# Mutations in a nanobody designed against a bacterial YCII-related domain-containing protein

Target sequence: MSKKYVMWGSYCDQVLEKRTPHRQDHLDNLQALKNNGQLITIGPTQNLQKVFAVYVADTEAEARSLIEADPYWQHQIWTEYEIYEWVQVF

Starting nanobody (VHH) sequence: QVQLVESGGGLVQAGGSLRLSCAASGFTISGYLMAWFRRAPGKEREFVAAIIGGDSSTFYTDSVKGRFTISRDHAKNTVSLQMNSLRPEDTAVYYCATDLYGTLKEYWGQGTRVTVSA

Co-folded model of the target and the binder:
Amino acid sequence: MSKKYVMWGSYCDQVLEKRTPHRQDHLDNLQALKNNGQLITIGPTQNLQKVFAVYVADTEAEARSLIEADPYWQHQIWTEYEIYEWVQVF
Amino acid sequence: QVQLVESGGGLVQAGGSLRLSCAASGFTISGYLMAWFRRAPGKEREFVAAIIGGDSSTFYTDSVKGRFTISRDHAKNTVSLQMNSLRPEDTAVYYCATDLYGTLKEYWGQGTRVTVSA
């Protein structure tokens, strides 16, 4: 049974400069995850320090695999994250 | 429909100043990241400056800090880039851009050319 996982992650310093060469690949990955029903929502905080996302996976290990396959993780645009199984009420 | 239109480019001597403007339509700029990028001849687009709507935080690439200032006018729905102490290496087409959250899309203007002569 599919579960939902909250990601609460951190961006690197100078994110607007550093993300530029990887941004299209990141957006393409997000679109693919959304199309496959594996991503419910994602967005940065206004100060660009944190990212909040909700992934759909069967296990925490699978959710971690989705996060860590993202170009932002692979190119250290995202530098760390917490993950929590989430119960959506509304 | 979302549209971004830049203006204010031109030819200027080194040490001079220009003010670029970006008029946004189809959305209200409040609450969104608004940014300037530039592309020099033969190079990739690079980040120049950004302003984020919530707390009006500003961000600059290192080569323009202290010389360029990004600002916005909510009443006119515009974002501006004041460029002082211009150098020949600032020569580029300057683009206004925004991320509209929830769309997975970047929106770009057609650009305005800035030429800085020695």

The site on the YCII-related protein combined a helical surface, including L16, E17, R19, R23, L27, L30 and Q31, with a loop carrying Q46, N47 and L48. In the starting binder, CDR3 residues D99 and E106 formed salt bridges with the target arginines, while L104 packed against target L30 and Q31. In CDR2, I52 lay against target Q46 and F59 against target L16. Framework residues F47 and T61 contacted target E17.

All structures and outcomes here were computational predictions, untested by experiment. Numbering is sequential along each chain and follows no antibody scheme. Each trial mutated the best binder so far, called the parent.

## Trial 1: G54S, S57N

The predicted change in binding for G to S at position 54 and S to N at position 57 was an increase. Binder S57 had made no steady contact, whereas N57 hydrogen-bonded to the backbone of target Q46, plausibly because its amide reached farther. S54, like the glycine, only grazed Q46. Both mutations were carried forward.

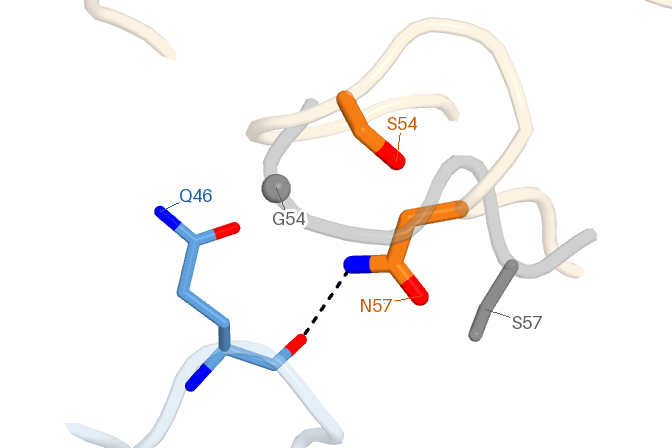
Mutations S57N and G54S near target Q46, with old side chains in gray, new ones in orange and target residues in blue. Only one of the repeated predictions is pictured each time, with dashes for its possible hydrogen bonds; the text counts only contacts that most of the models share.

## Trial 2: I52R, G53E, F59L

Predicted affinity fell sharply with I to R at position 52, G to E at 53 and F to L at 59. Binder F59 had packed against target L16, N47 and L48, so shrinking it while adding charges nearby may have spoiled a largely nonpolar patch. The variant could not be placed reliably, and the parent was kept.

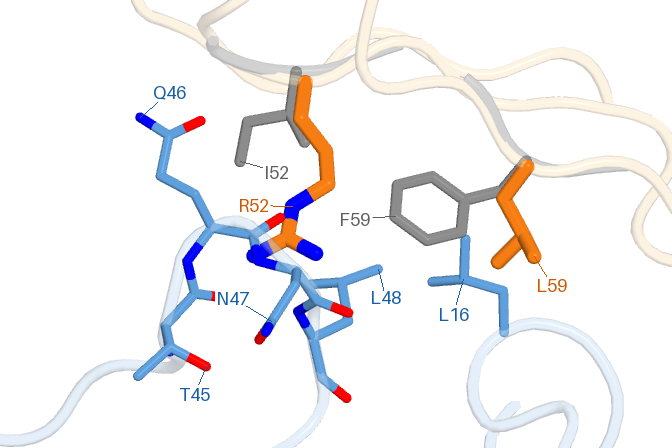
F59L and I52R overlaid on the parent's pose, with target L16, T45, Q46, N47 and L48.

## Trial 3: S54K, D99E, E106D

After S to K at position 54, D to E at 99 and E to D at 106, modelled affinity was higher. In the parent, D99 had paired only with target R23, but the longer E99 reached both R19 and R23. Binder D106 kept the packing on R23 and added a salt bridge. Better charge pairing probably outweighed the loss of the N57 hydrogen bond, while K54 made no steady contact. This variant became the parent.

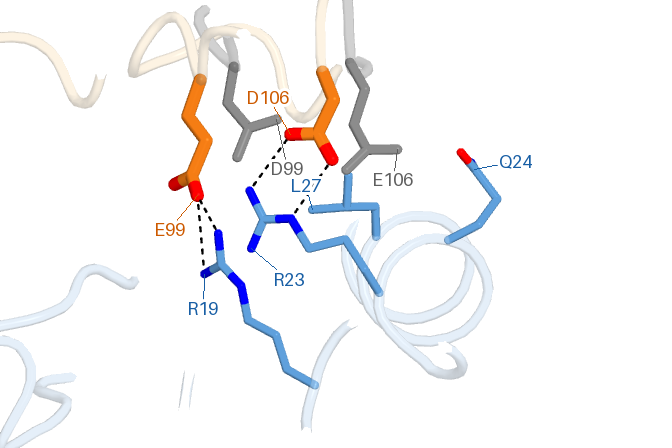
D99E and E106D with target R19, R23, Q24 and L27.

## Trial 4: E99D, L104F

The binding prediction for E to D at position 99 and L to F at 104 was essentially no change. Binder D99 lost the bridge to target R19, while F104 extended its packing from target L30 and Q31 to K34. The two effects may have cancelled, and neither mutation was kept.

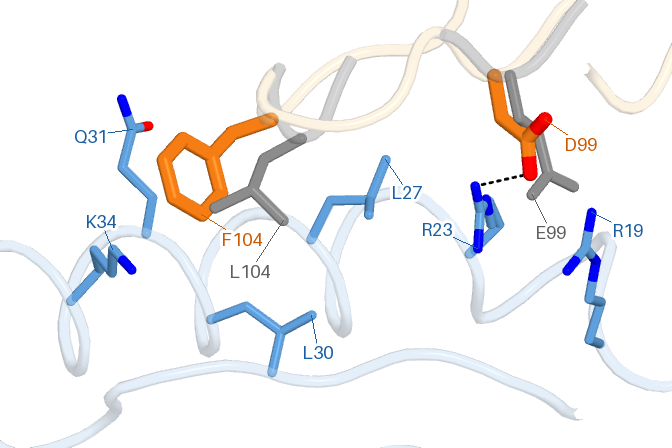
L104F and E99D with target R19, R23, L27, L30, Q31 and K34.

## Trial 5: G53P, N57T, E99D, L104G

Against the parent, G to P at position 53, N to T at 57, E to D at 99 and L to G at 104 were predicted to give a much poorer binder. Without a side chain, G104 lost the packing on target L30 and Q31, and D99 again missed target R19. New packing of binder P53 on target Q46 apparently did not compensate.

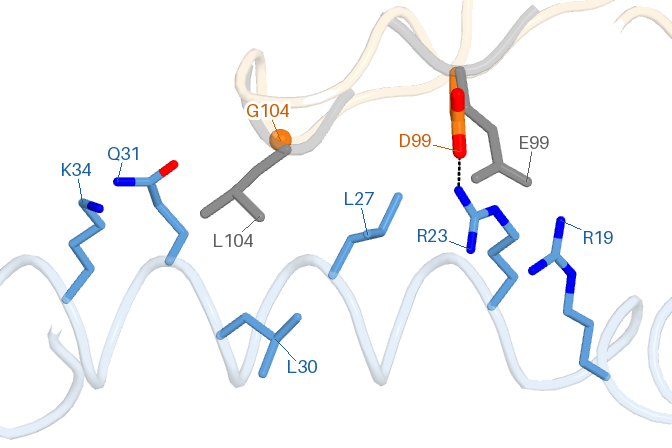
E99D and L104G with target R19, R23, L27, L30, Q31 and K34.

## Trial 6: L33R, I52P, L104S, D106E

The computed effect of L to R at position 33, I to P at 52, L to S at 104 and D to E at 106 was a large decrease in binding. No dependable pose emerged. Binder L33 had packed on target L16, and L104 on target L30 and Q31, so charged or polar replacements plausibly removed hydrophobic contact at both places.

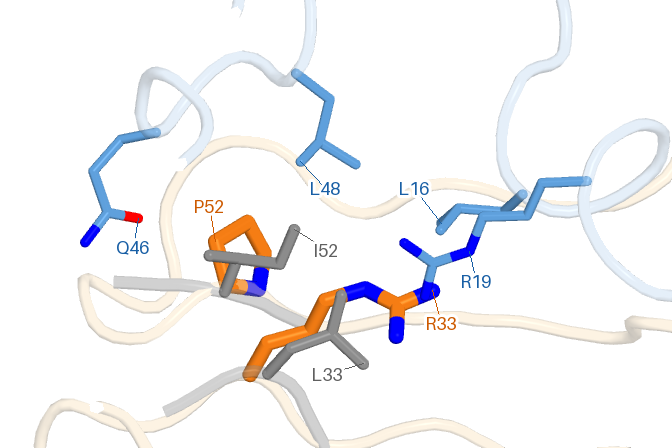
L33R and I52P overlaid on the parent's pose, with target L16, R19, Q46 and L48.

## Trial 7: T103S, D106Q

Predicted affinity dropped steeply with T to S at position 103 and D to Q at 106. Neutral Q106 lost the salt bridge and packing with target R23, which seemed the likelier cause. Binder position 103 changed little, going from no steady contact to a glancing one with target Q31.

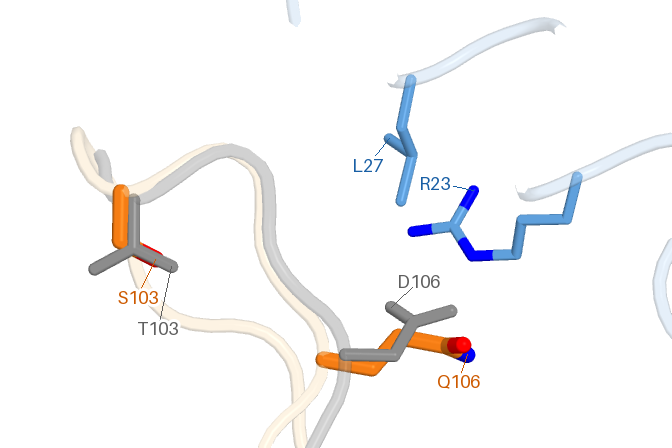
D106Q and T103S with target R23 and L27.

## Trial 8: I52T, G53I, F59T, E99Q

After I to T at position 52, G to I at 53, F to T at 59 and E to Q at 99, expected affinity was far lower. The mutations removed both the charge paired with target R19 and R23 and the ring lying on target L16 and L48. Either loss could have mattered, but the pose was too uncertain to interpret.

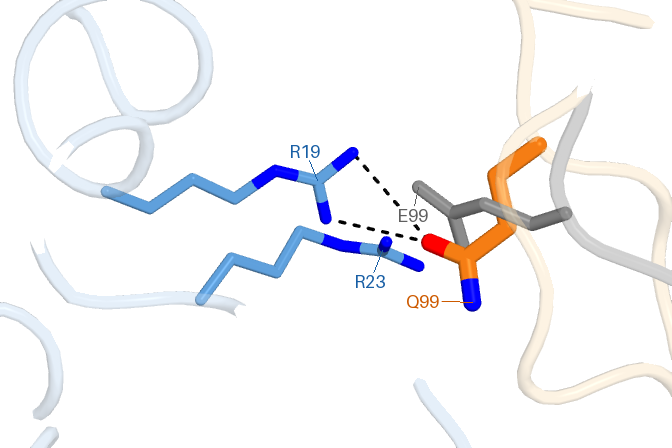
E99Q with target R19 and R23.

## Trial 9: E99F, L104I

The prediction for E to F at position 99 and L to I at 104 was a large loss of binding. Binder F99 still packed on target R23 but could form neither salt bridge. I104 kept target L30 and Q31 and added L27, and binder L33 gained target L48. Extra nonpolar contact appeared to be a poor substitute for charge pairing.

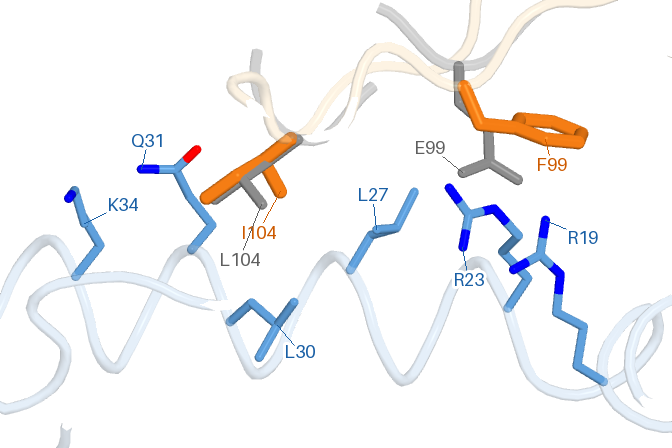
L104I and E99F with target R19, R23, L27, L30, Q31 and K34.

## Trial 10: A50I, G53A

Relative to the parent, A to I at position 50 and G to A at 53 were predicted to leave a far weaker binder. A50 had only brushed target L16, and G53 target Q46. The variant had no reliable pose. Isoleucine may have crowded the interface, or CDR2 may have needed the flexibility of glycine.

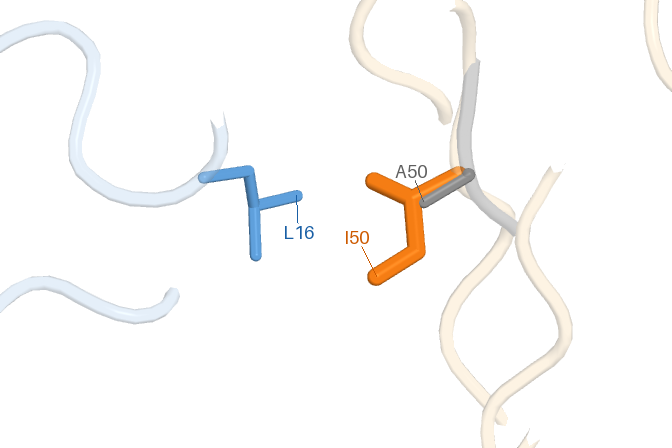
A50I overlaid on the parent's pose, with target L16.

## Trial 11: K54S, N57S, T103R, D106E

The modelled change for K to S at position 54, N to S at 57, T to R at 103 and D to E at 106 was a large decrease in binding. Binder E106 retained the packing and salt bridge with target R23, the other new side chains made only marginal contact, and binder D55 gained a hydrogen bond to target Q46. The contacts did not explain the result.

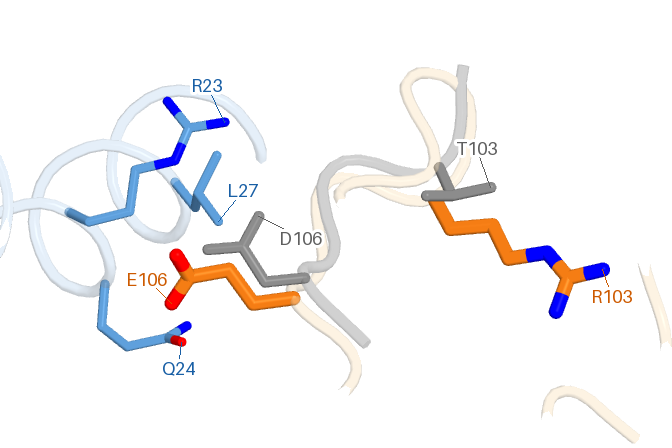
D106E and T103R with target R23, Q24 and L27.

## Trial 12: I52T, D106Y

Predicted affinity went down greatly with I to T at position 52 and D to Y at 106. Binder T52 gained a hydrogen bond to target Q46, but Y106 hardly touched target R23. As in trial 7, the missing salt bridge was a plausible cause.

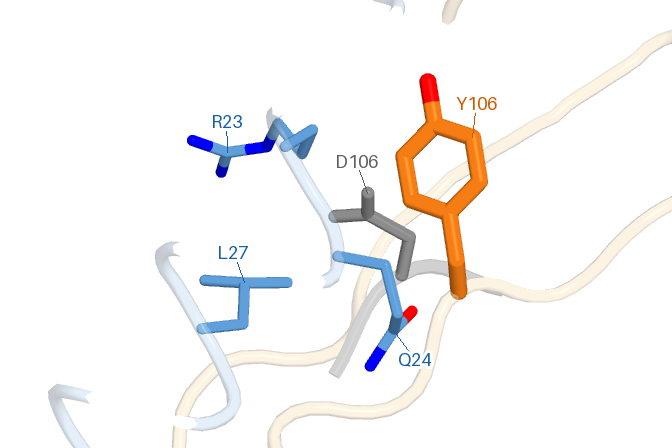
D106Y with target R23, Q24 and L27.

## Trial 13: I52P, G53K, G102R, T103S

After I to P at position 52, G to K at 53, G to R at 102 and T to S at 103, computed affinity was lower. Binder K53 packed on target Q46, while P52 and R102 lost light contacts with target L48 and K34, respectively. These small changes offered no clear explanation, although replacing two glycines and adding a proline could have strained the loops.

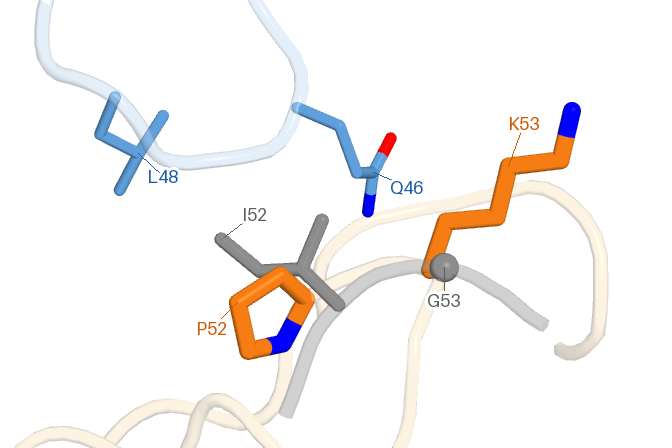
I52P and G53K with target Q46 and L48.

## Trial 14: L33I, T103G, L104A

The binding prediction for L to I at position 33, T to G at 103 and L to A at 104 was a large loss. Binder I33 no longer packed on target L16, and the short A104 kept target Q31 but lost L30. Position 103 still made no steady contact, so the lost leucine-to-leucine packing was the likelier explanation.

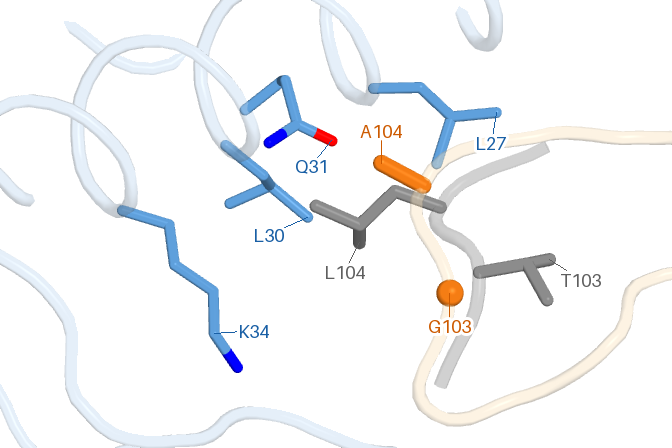
L104A and T103G with target L27, L30, Q31 and K34.

## Trial 15: I52H, L104R

Against the parent, I to H at position 52 and L to R at 104 were predicted to make a much poorer binder. No trustworthy pose was obtained. Arginine probably suited neither the nonpolar target L30 nor the nearby positive K34, although binder H52 may also have contributed.

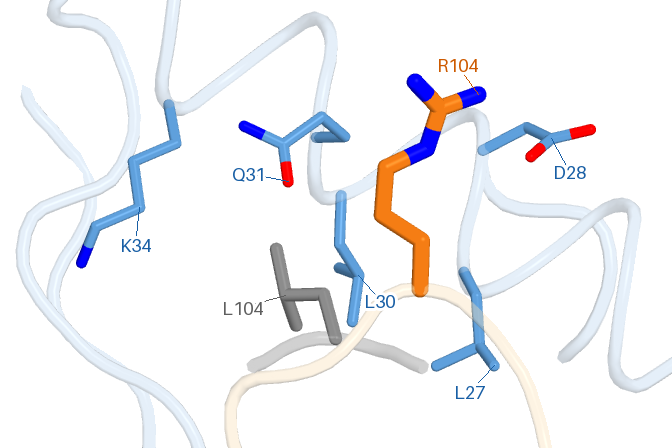
L104R with target L27, D28, L30, Q31 and K34.

## Trial 16: L33W, I52V, S56D, T103Q

The predicted change in binding for L to W at position 33, I to V at 52, S to D at 56 and T to Q at 103 was an increase. The broad ring of binder W33 spanned target L16 and L48, where leucine had packed only on L16. V52 packed on target N47 and L48, and binder K54 settled against target Q46.

Binder D56 and Q103 made no steady contact, so the new packing was the likelier source of the gain. It came even though binder F59 left target L16 and L48 and binder D62 lost a hydrogen bond to target Q14. All four mutations were carried forward.

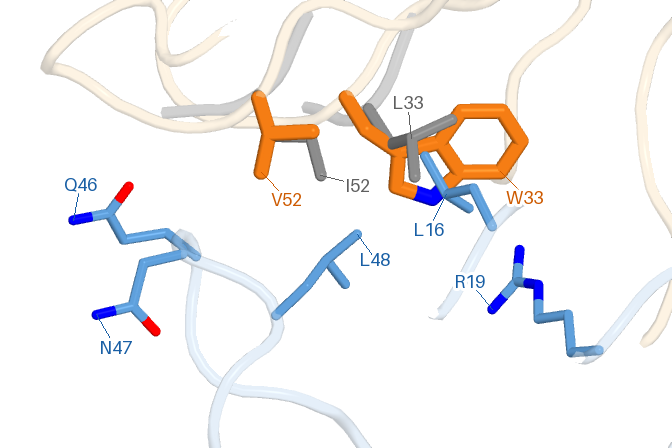
I52V and L33W, with the old binder overlaid on the new pose, near target L16, R19, Q46, N47 and L48.

## Trial 17: G31Y, Y32I, W33F, D106Q

Predicted affinity went down with G to Y at position 31, Y to I at 32, W to F at 33 and D to Q at 106. Binder I32 lost the packing on target P44, F33 kept target L16 but not L48, and Q106 lay on target R23 without a salt bridge. The pose also shifted: binder V52 and K54 lost their packing on the target loop, while F59 returned to target L16 and L48. No single mutation could be held responsible, and the parent was kept.

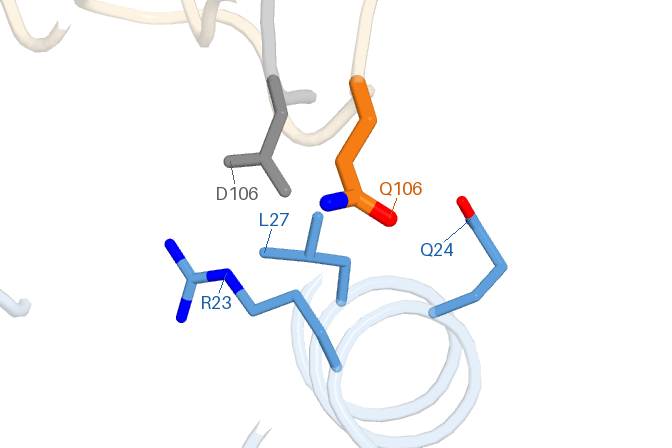
D106Q with target R23, Q24 and L27.

## The final design and what the target favored

The best design came from trial 16 and was predicted to bind far better than the start. It differed by W33, V52, K54, D56, N57, E99, Q103 and D106, and its interface was modelled with confidence.

Final sequence: QVQLVESGGGLVQAGGSLRLSCAASGFTISGYWMAWFRRAPGKEREFVAAIVGKDDNTFYTDSVKGRFTISRDHAKNTVSLQMNSLRPEDTAVYYCATELYGQLKDYWGQGTRVTVSA

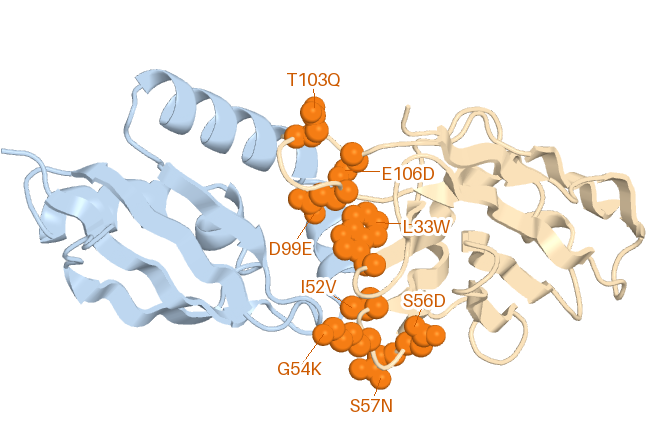
The final complex, with the target in pale blue, the binder in pale orange and side chains that differ from the start as orange spheres.

The predictions favored acidic CDR3 residues facing the target arginines, with binder E99 bridging R19 and R23 and binder D106 bridging R23. They also favored a sizeable hydrophobic side chain at binder position 104, leucine or possibly phenylalanine, against target L30 and Q31. Around target L16 and the loop, the preferred combination was a large aromatic at binder position 33 and a compact nonpolar residue at 52. Binder Y32 supported this on target P44, K54 on target Q46, F47 on target L16 and E17, and T61 on target E17.

The predictions disfavored variants that neutralized binder position 99 or 106, put a small, polar or charged residue at 104, or replaced G53. Because every trial combined mutations, these preferences for individual positions remained inferences.